The target is a bacterial BrnT family toxin.

Target sequence: MFEFDPNKSASNLEKHGIDFITAQQLWQDDYRLAVPAKTQGEERFALIAKLNQKVWTAVYTERGGNIRIISVRRAREKEEQLYEHYGI

Starting nanobody (VHH), numbered sequentially along the chain: QVQLVESGGGSAQPGGSLRLSCAVSGSIFSILLAGWFRQAPGKQRELVARINYDNGRTNYADSVKGRFTISRDNGWNTVYLQSNSLKPEDSAVYYCNVAGFSFETGEEYQYWGQGTQVTVSS

Predicted complex (target, then binder):
């Protein structure tokens, strides 16, 4: 189950070309990579996954078995290289 | 510092089974994959099996498909290789590997164990 701030989703669409409804499909990518994104405060994770021939990086938290999407952007070059090298 | 310690190796007869364990200790925030590799004398190290940290998806070398199973505990303290229907050609030193990535620093990590010997009599 996914959660998000609708205002942040709309801003993300304007800024990065993807809203958080569409970004939920990133979790269907079997070859996705996920790593911790932050070591202080609320624990956050980065998901590196492909959607529509593009690699994206989503920052999220987990709350009670739900995924809360915080931001989504195109993957940086290094992140895309990791996806291609380690995606299984 | 992250340390990987393999155990469960030893001798087996053809058709037998061994369960290899890899104890993972230390602080690692960024596991992408864990895996098992093996190296027989005079040969290059080869991938045996890998498991994705996030979704549990696995990949196996063709030579072990249907016979070997990689798994891990929920806390990723231990990665396992259940090795069934062993053959003499499975004799090798088996190495545990963890590949990781720090999102904050952009650095990749690989950690290797010291290896555990598996010997299947001919």
């Amino acid at each position: 189950m996914f959660e998000f701030d609708p205002n942040k989703s709309a801003s993300n669409l304007e800024k990065h070309g993807i809203d958080f409804i569409t970004a939920q499909q990133l979790w269907q990518d079997d070859y996705r990579l996920a790593v911790p994104a932050k070591t202080q405060g609320e624990e956050r994770f980065a998901l590196i996954a492909k959607l529509n021939q593009k690699v994206w990086t989503a920052v999220y938290t987990e709350r009670g078995g739900n995924i809360r999407i915080i931001s989504v952007r195109r993957a940086r070059e290094k992140e895309e290289q990791l996806y291609e090298h380690y995606g299984i | 510092q992250v340390q990987l310690v393999e155990s469960g190796g030893g001798s087996a007869q053809p058709g037998g089974s061994l369960r290899l364990s890899c104890a993972v200790s230390g602080s690692i925030f960024s596991i992408l994959l864990a895996g098992w590799f093996r190296q027989a004398p005079g040969k290059q190290r080869e991938l045996v099996a890998r498991i994705n940290y996030d979704n549990g998806r696995t990949n196996y070398a063709d030579s072990v498909k249907g016979r070997f199973t990689i798994s891990r505990d929920n806390g990723w303290n231990t990665v396992y290789l259940q090795s069934n229907s062993l053959k003499p050609e499975d004799s090798a030193v088996y190495y545990c590997n963890v590949a990781g990535f720090s999102f904050e620093t952009g650095e990749e990590y690989q950690y290797w164990g010291q290896g555990t010997q598996v010997t299947v009599s001919s």

All structures and binding outcomes here were predicted by computation, and none was measured.

## Trial 1: G106Q

The binder's G106, in CDR3, only grazed the target's K78. The predicted outcome of G106Q was a gain in binding, and it became the working design. The glutamine packed against the target's E79 and hydrogen-bonded to it, and the binder's F101 also reached E79. A polar side chain probably engaged a charged helix surface that glycine had left unused.

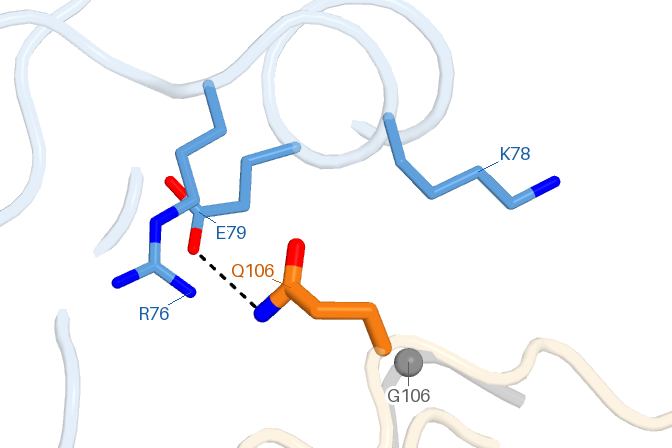
G106Q near the target's R76, K78 and E79, with the old residue in gray, the new one in orange and target residues in blue. Each close-up shows one of several predicted models, with close polar atoms joined by dashes; the text counts only contacts that most of the models share.

## Trial 2: F103W

F103, also in CDR3, lay against the target's A37, A46, T57 and V59. Versus the working design, F103W was predicted to be the weaker binder. Tryptophan kept both alanines and reached V35 and E79, but left T57 and V59. The binder's F101 and Q106 also lost E79. The larger ring apparently sat differently, at its neighbours' expense.

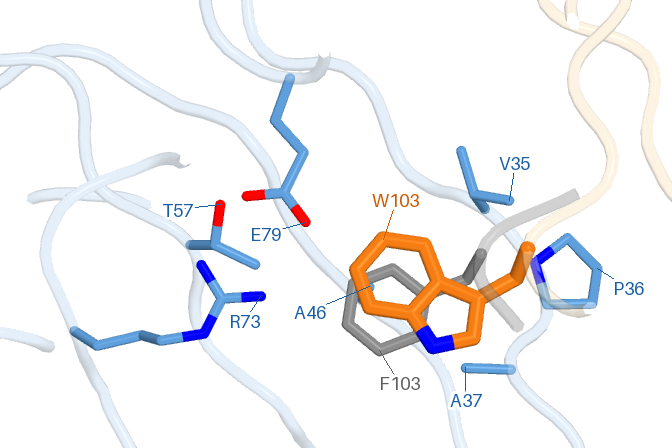
F103W with target residues including V35, A37, A46, T57 and E79.

## Trial 3: A99F

The small CDR3 residue A99 rested on the target's Y86. With A99F, computed affinity declined. Phenylalanine added contact with the target's L82, but the binder's E108 and Q110 lost their hydrogen bonds to Y86. The rigid ring may have crowded the tyrosine's polar partners.

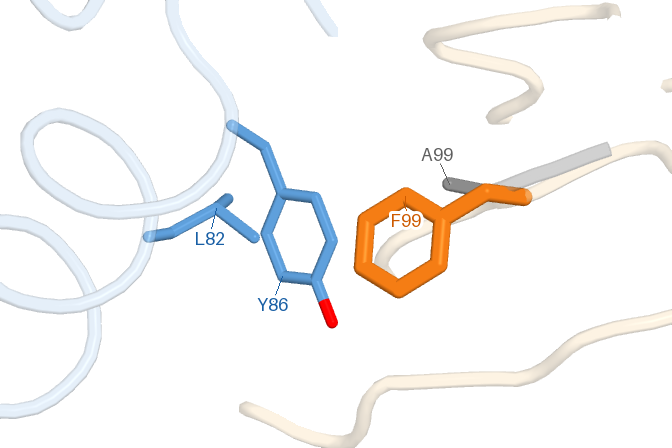
A99F beside the target's L82 and Y86.

## Trial 4: F103S

This change put serine in place of the ring that covered the target's A37, A46, T57 and V59. The predicted binding outlook was negative. Serine only brushed A46, R76 and E79 of the target. New contacts elsewhere did not compensate, presumably because a small polar group left the largely nonpolar patch uncovered.

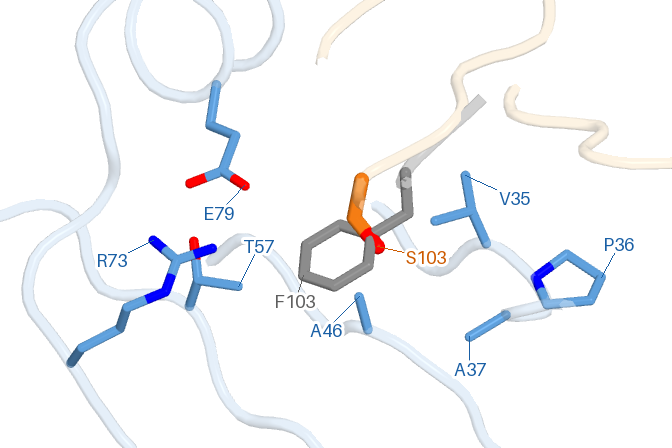
F103S with target residues including A37, A46, T57 and E79.

## Trial 5: F101Y

In CDR3, F101 packed between the target's V35 and helix residues K78, E79 and L82. Under F101Y, predicted affinity went down. Tyrosine retained only K78 and L82, and the binder's Q106 lost its hold on E79. The added hydroxyl seemed to fit poorly, shifting the ring and undoing the contacts gained in trial 1.

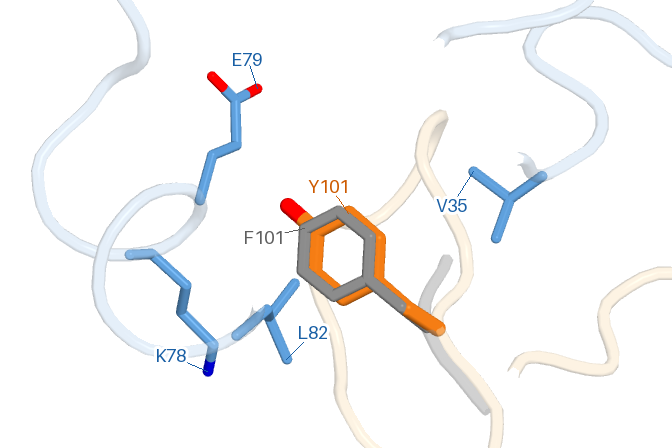
F101Y among the target's V35, K78, E79 and L82.

## Trial 6: L32I

The binder's L32, in CDR1, touched the target's L33, V35 and Y86. L32I was predicted to be neutral for binding and was not kept. Isoleucine contacted V35 and L82. The binder's R57 gained a hydrogen bond to the target's Y31, while its E108 lost a salt bridge to K78. Gains and losses plausibly cancelled.

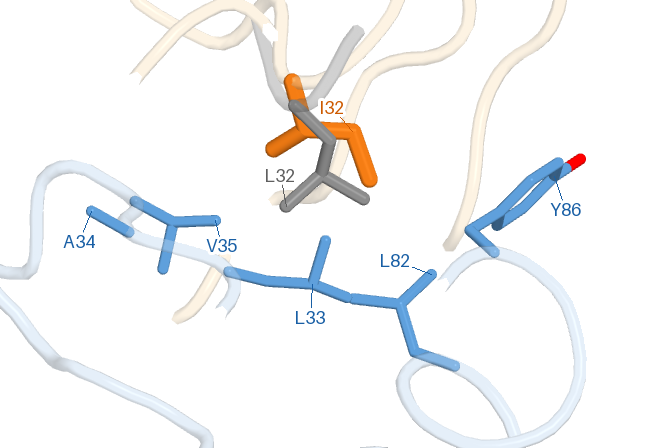
L32I with the target's L33, A34, V35, L82 and Y86.

## Trial 7: T105L

T105, in CDR3, had no lasting contact with the target. The modelled outcome of T105L was no real change in binding, so threonine stayed. Leucine found no partner either, suggesting that extra hydrophobic surface offered little where it could not reach the target.

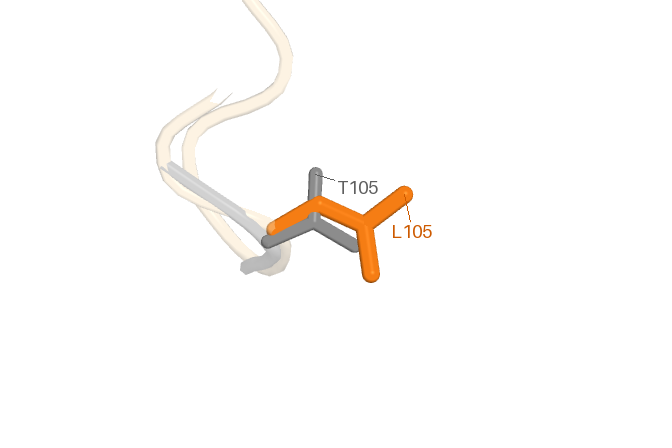
T105L, with no target residue close enough to be drawn.

## Trial 8: L32V

Valine replaced the CDR1 leucine that touched the target's L33, V35 and Y86. L32V was predicted to be the stronger binder and joined G106Q in the working design.

Valine packed on V35 and L82, and the binder shifted on the target. Its own L33 met the target's L33, and framework residues F37 and L47 reached Y86. The binder's N52 lost a hydrogen bond to the target's R32 backbone, and two binder-to-target salt bridges disappeared, D54 to R32 and E108 to K78. Isoleucine had touched the same two residues without benefit, so valine's smaller size probably helped by allowing the new pose.

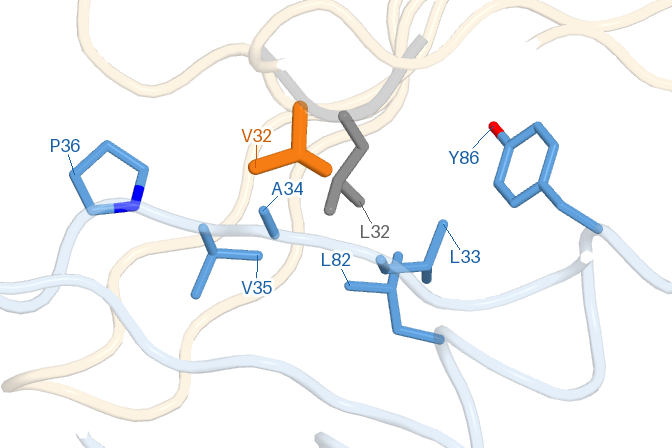
L32V with target residues including L33, V35, L82 and Y86.

## Trial 9: Q110D

Q110, in CDR3, hydrogen-bonded to the target's Y86. With Q110D, computed affinity fell below that of the working design. Aspartate made no stable contact and the pose moved. The binder gained contacts at the target's Y31 and R32, but its V32 and L33 lost nonpolar packing. The shorter, charged side chain probably could not reach the tyrosine.

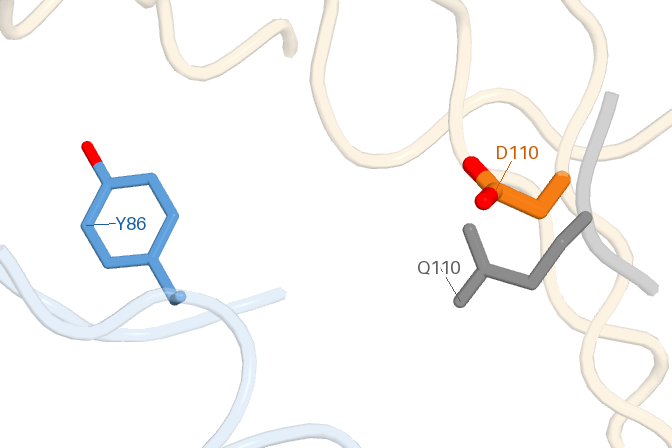
Q110D with the target's Y86.

## Trial 10: A99M

Methionine replaced the alanine resting on the target's Y86. The predicted binding outlook was neutral, and alanine was retained. Methionine touched both L82 and Y86. The pose shifted, restoring the binder's polar links to the target's R32 but pulling its F37 off Y86. A flexible chain may have been easier to accommodate than phenylalanine's ring.

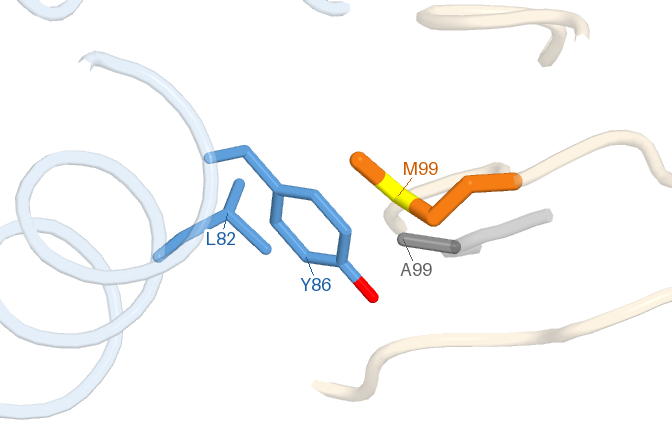
A99M beside the target's L82 and Y86.

## Trial 11: F101R

This change put arginine where F101 packed on the target's V35, K78, E79 and L82. Under F101R, predicted affinity dropped sharply. No reliable bound structure emerged, so the new contacts were unknown. A positive charge near V35, L82 and the like-charged K78 was plausibly a poor substitute for the nonpolar ring.

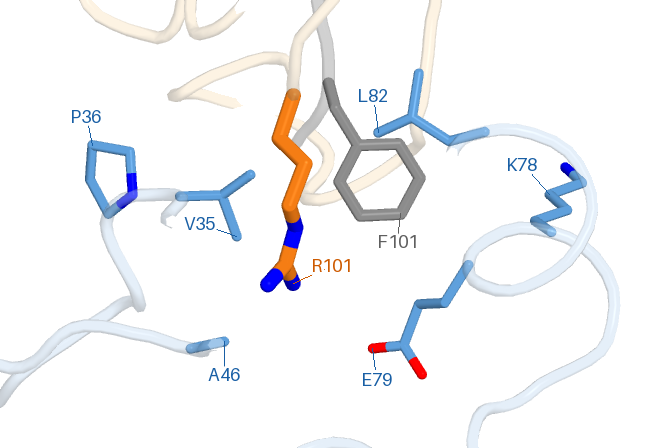
F101R with target residues including V35, K78, E79 and L82.

## Trial 12: F29Y

F29, in CDR1, had touched the target's T39 at the start but had no persistent contact in the working design. F29Y was predicted to be unfavorable for binding. Tyrosine made no steady contact either, and the binder's V32 lost the target's L82. The contacts did not clearly explain the decline.

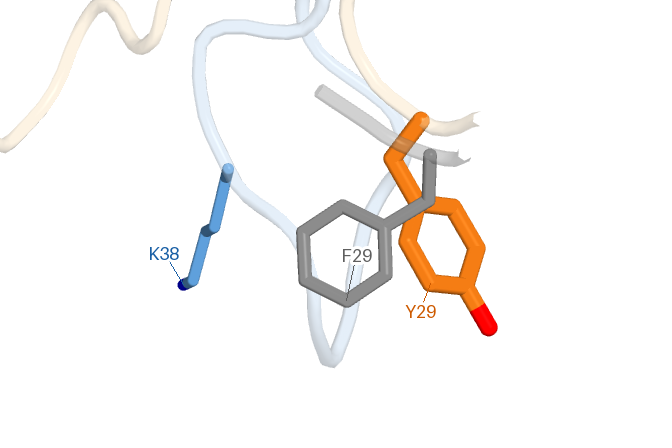
F29Y near the target's K38.

## Trial 13: A99G

A99G removed the methyl group that lay against the target's Y86. The computed outcome was a loss of binding. Glycine held no contact, and the pose shifted much as it had with methionine. Since methionine had preserved the Y86 contact and been tolerated, the missing side chain, or a looser backbone, was the likelier cause.

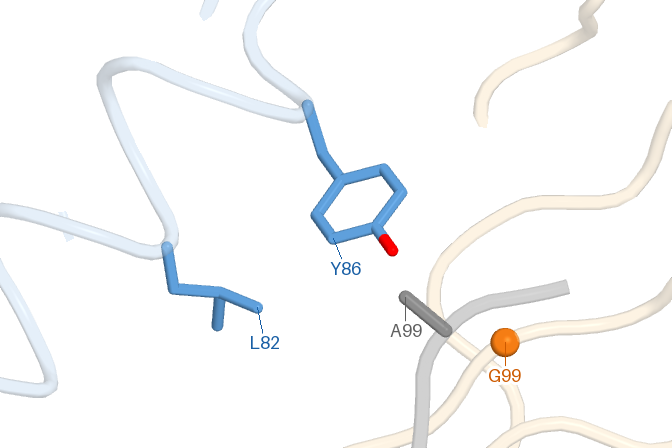
A99G beside the target's L82 and Y86.

## Trial 14: F103Y

F103 now covered the target's V35, A37, A46, T57 and V59. F103Y was predicted to bind about as well as the working design and was not adopted. Tyrosine kept the first three, gave up T57 and V59, and hydrogen-bonded to the target's R73. Its similarly sized ring and new polar partner probably offset the lost packing.

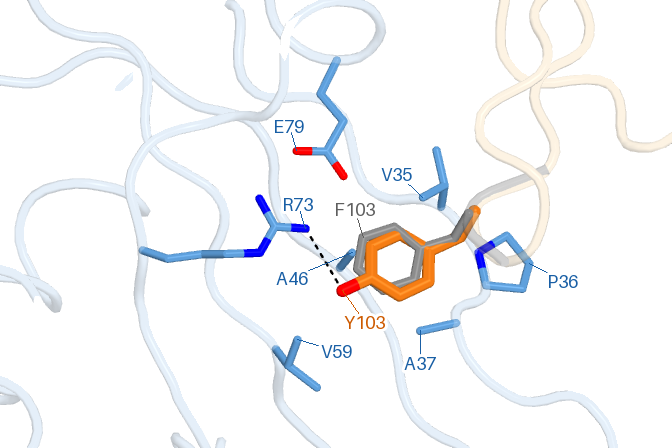
F103Y with target residues including V35, A37, A46, V59 and R73.

## Trial 15: R50V

R50, in CDR2, packed on the target's Y31 and Y86 and hydrogen-bonded to the backbone of both. With R50V, computed affinity declined. Valine kept only the packing on Y86, and the binder's L47 lost that tyrosine. New contacts from the binder's N59 to Y31 and I88 apparently could not replace arginine's long, hydrogen-bonding bridge.

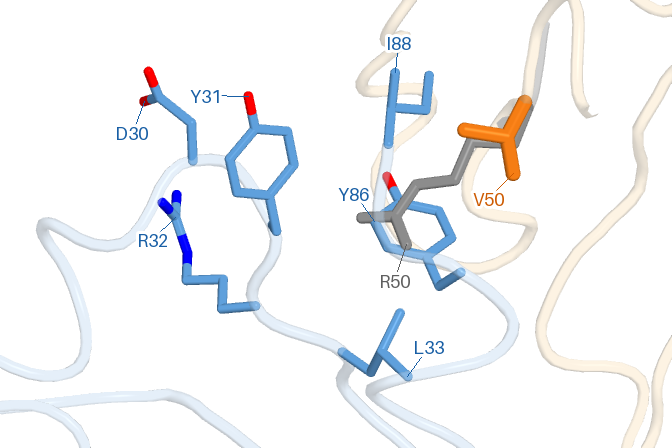
R50V with target residues including Y31, Y86 and I88.

## Trial 16: F103P

Proline replaced the CDR3 ring lying across the target's V35, A37, A46, T57 and V59. The predicted binding outlook was strongly negative. Proline still touched the first three, but not T57 or V59. Tyrosine had lost that pair too, so packing alone did not account for so large a fall. Proline's constrained backbone may have strained the loop.

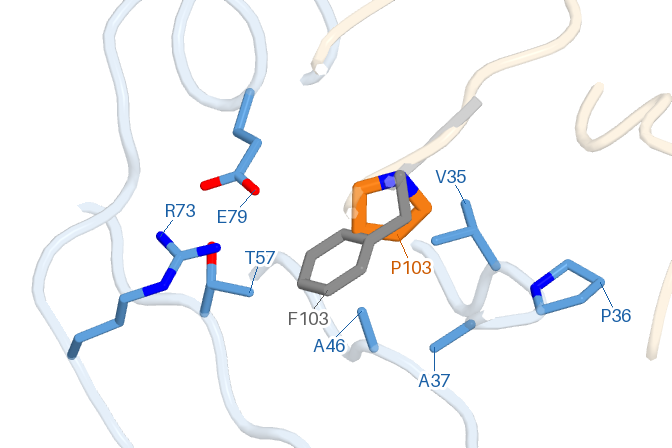
F103P with target residues including V35, A37, A46 and T57.

## Trial 17: D54A

D54, in CDR2, lay against the target's A34 and F45, its salt bridge to R32 having gone in trial 8. Under D54A, predicted affinity went up, and the change entered the working design. Alanine kept both contacts, although the binder's V32 lost the target's L82. The likely benefit was removing an unpaired charge from a nonpolar surface, where shedding its water was costly.

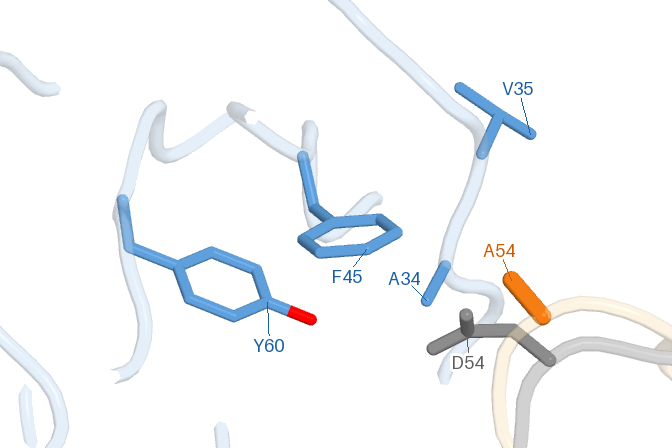
D54A with the target's A34, V35, F45 and Y60.

## Trial 18: N55M

N55, also in CDR2, packed on the target's A34. N55M was predicted to be strongly unfavorable for binding. Methionine made no lasting contact. The binder's N52 and R57 lost hydrogen bonds to the backbone of the target's A34 and D30, and its A54 left F45. Asparagine often stabilizes turns and may have held this loop in shape.

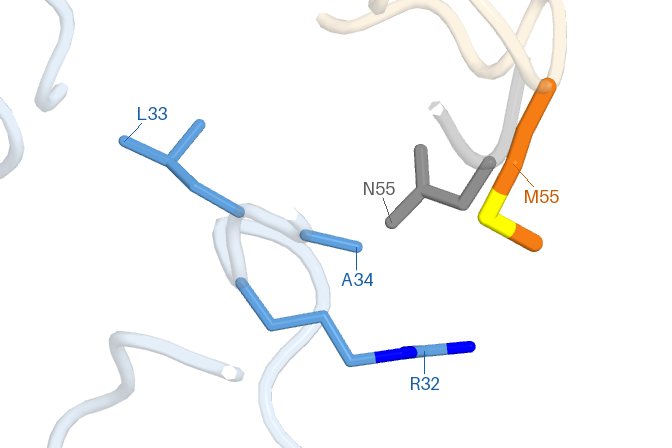
N55M near the target's R32, L33 and A34.

## Trial 19: N97L

N97, in CDR3, both packed on and hydrogen-bonded to the target's Y86. The modelled outcome of N97L was essentially unchanged binding, and asparagine stayed. Leucine preserved the packing, while the binder's E108 formed hydrogen bonds to the target's H85 and Y86. These may have balanced the lost bond and some packing lost elsewhere.

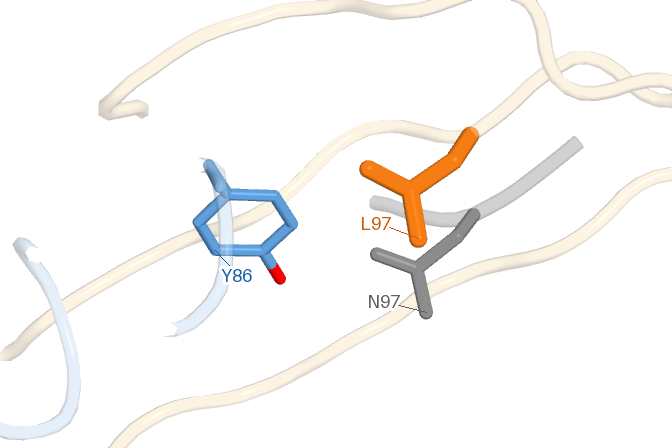
N97L beside the target's Y86.

## The final design

The best design carried L32V/D54A/G106Q. It had a confidently modelled interface and was predicted to bind far better than the starting nanobody.

Final sequence: QVQLVESGGGSAQPGGSLRLSCAVSGSIFSIVLAGWFRQAPGKQRELVARINYANGRTNYADSVKGRFTISRDNGWNTVYLQSNSLKPEDSAVYYCNVAGFSFETQEEYQYWGQGTQVTVSS

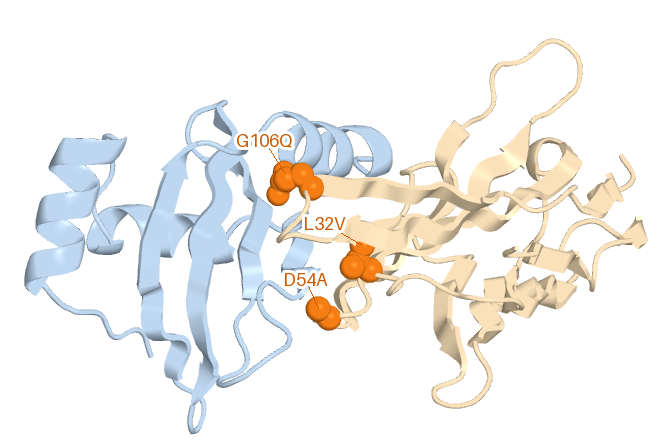
The final complex, with the target in pale blue, the binder in pale orange and the side chains that differ from the start as orange spheres.

## What the predictions favored

In CDR3, the predictions favored phenylalanine at 101, between the target's V35 and its K78/E79/L82 helix face, and phenylalanine or tyrosine at 103, over A37 and A46. Glutamine at 106 supplied a hydrogen bond to E79.

The target's Y86 was a hub, surrounded by the binder's L33, F37, L47, R50, N97 and A99. Arginine at 50 was preferred for its backbone hydrogen bonds, while 97 accepted asparagine or leucine and 99 accepted alanine or methionine.

Small nonpolar residues suited two binder positions: valine at 32, against the target's V35, and alanine at 54, against A34 and F45. N55 appeared to support the CDR2 hydrogen bonds to the target's backbone.

The predictions argued against tyrosine or arginine at 101, tryptophan, serine or proline at 103, and phenylalanine or glycine at 99. They also disfavored F29Y, R50V, N55M and Q110D. Added bulk alone brought no predicted gain, and a side chain's effect on its neighbours' contacts often seemed to matter as much as its own.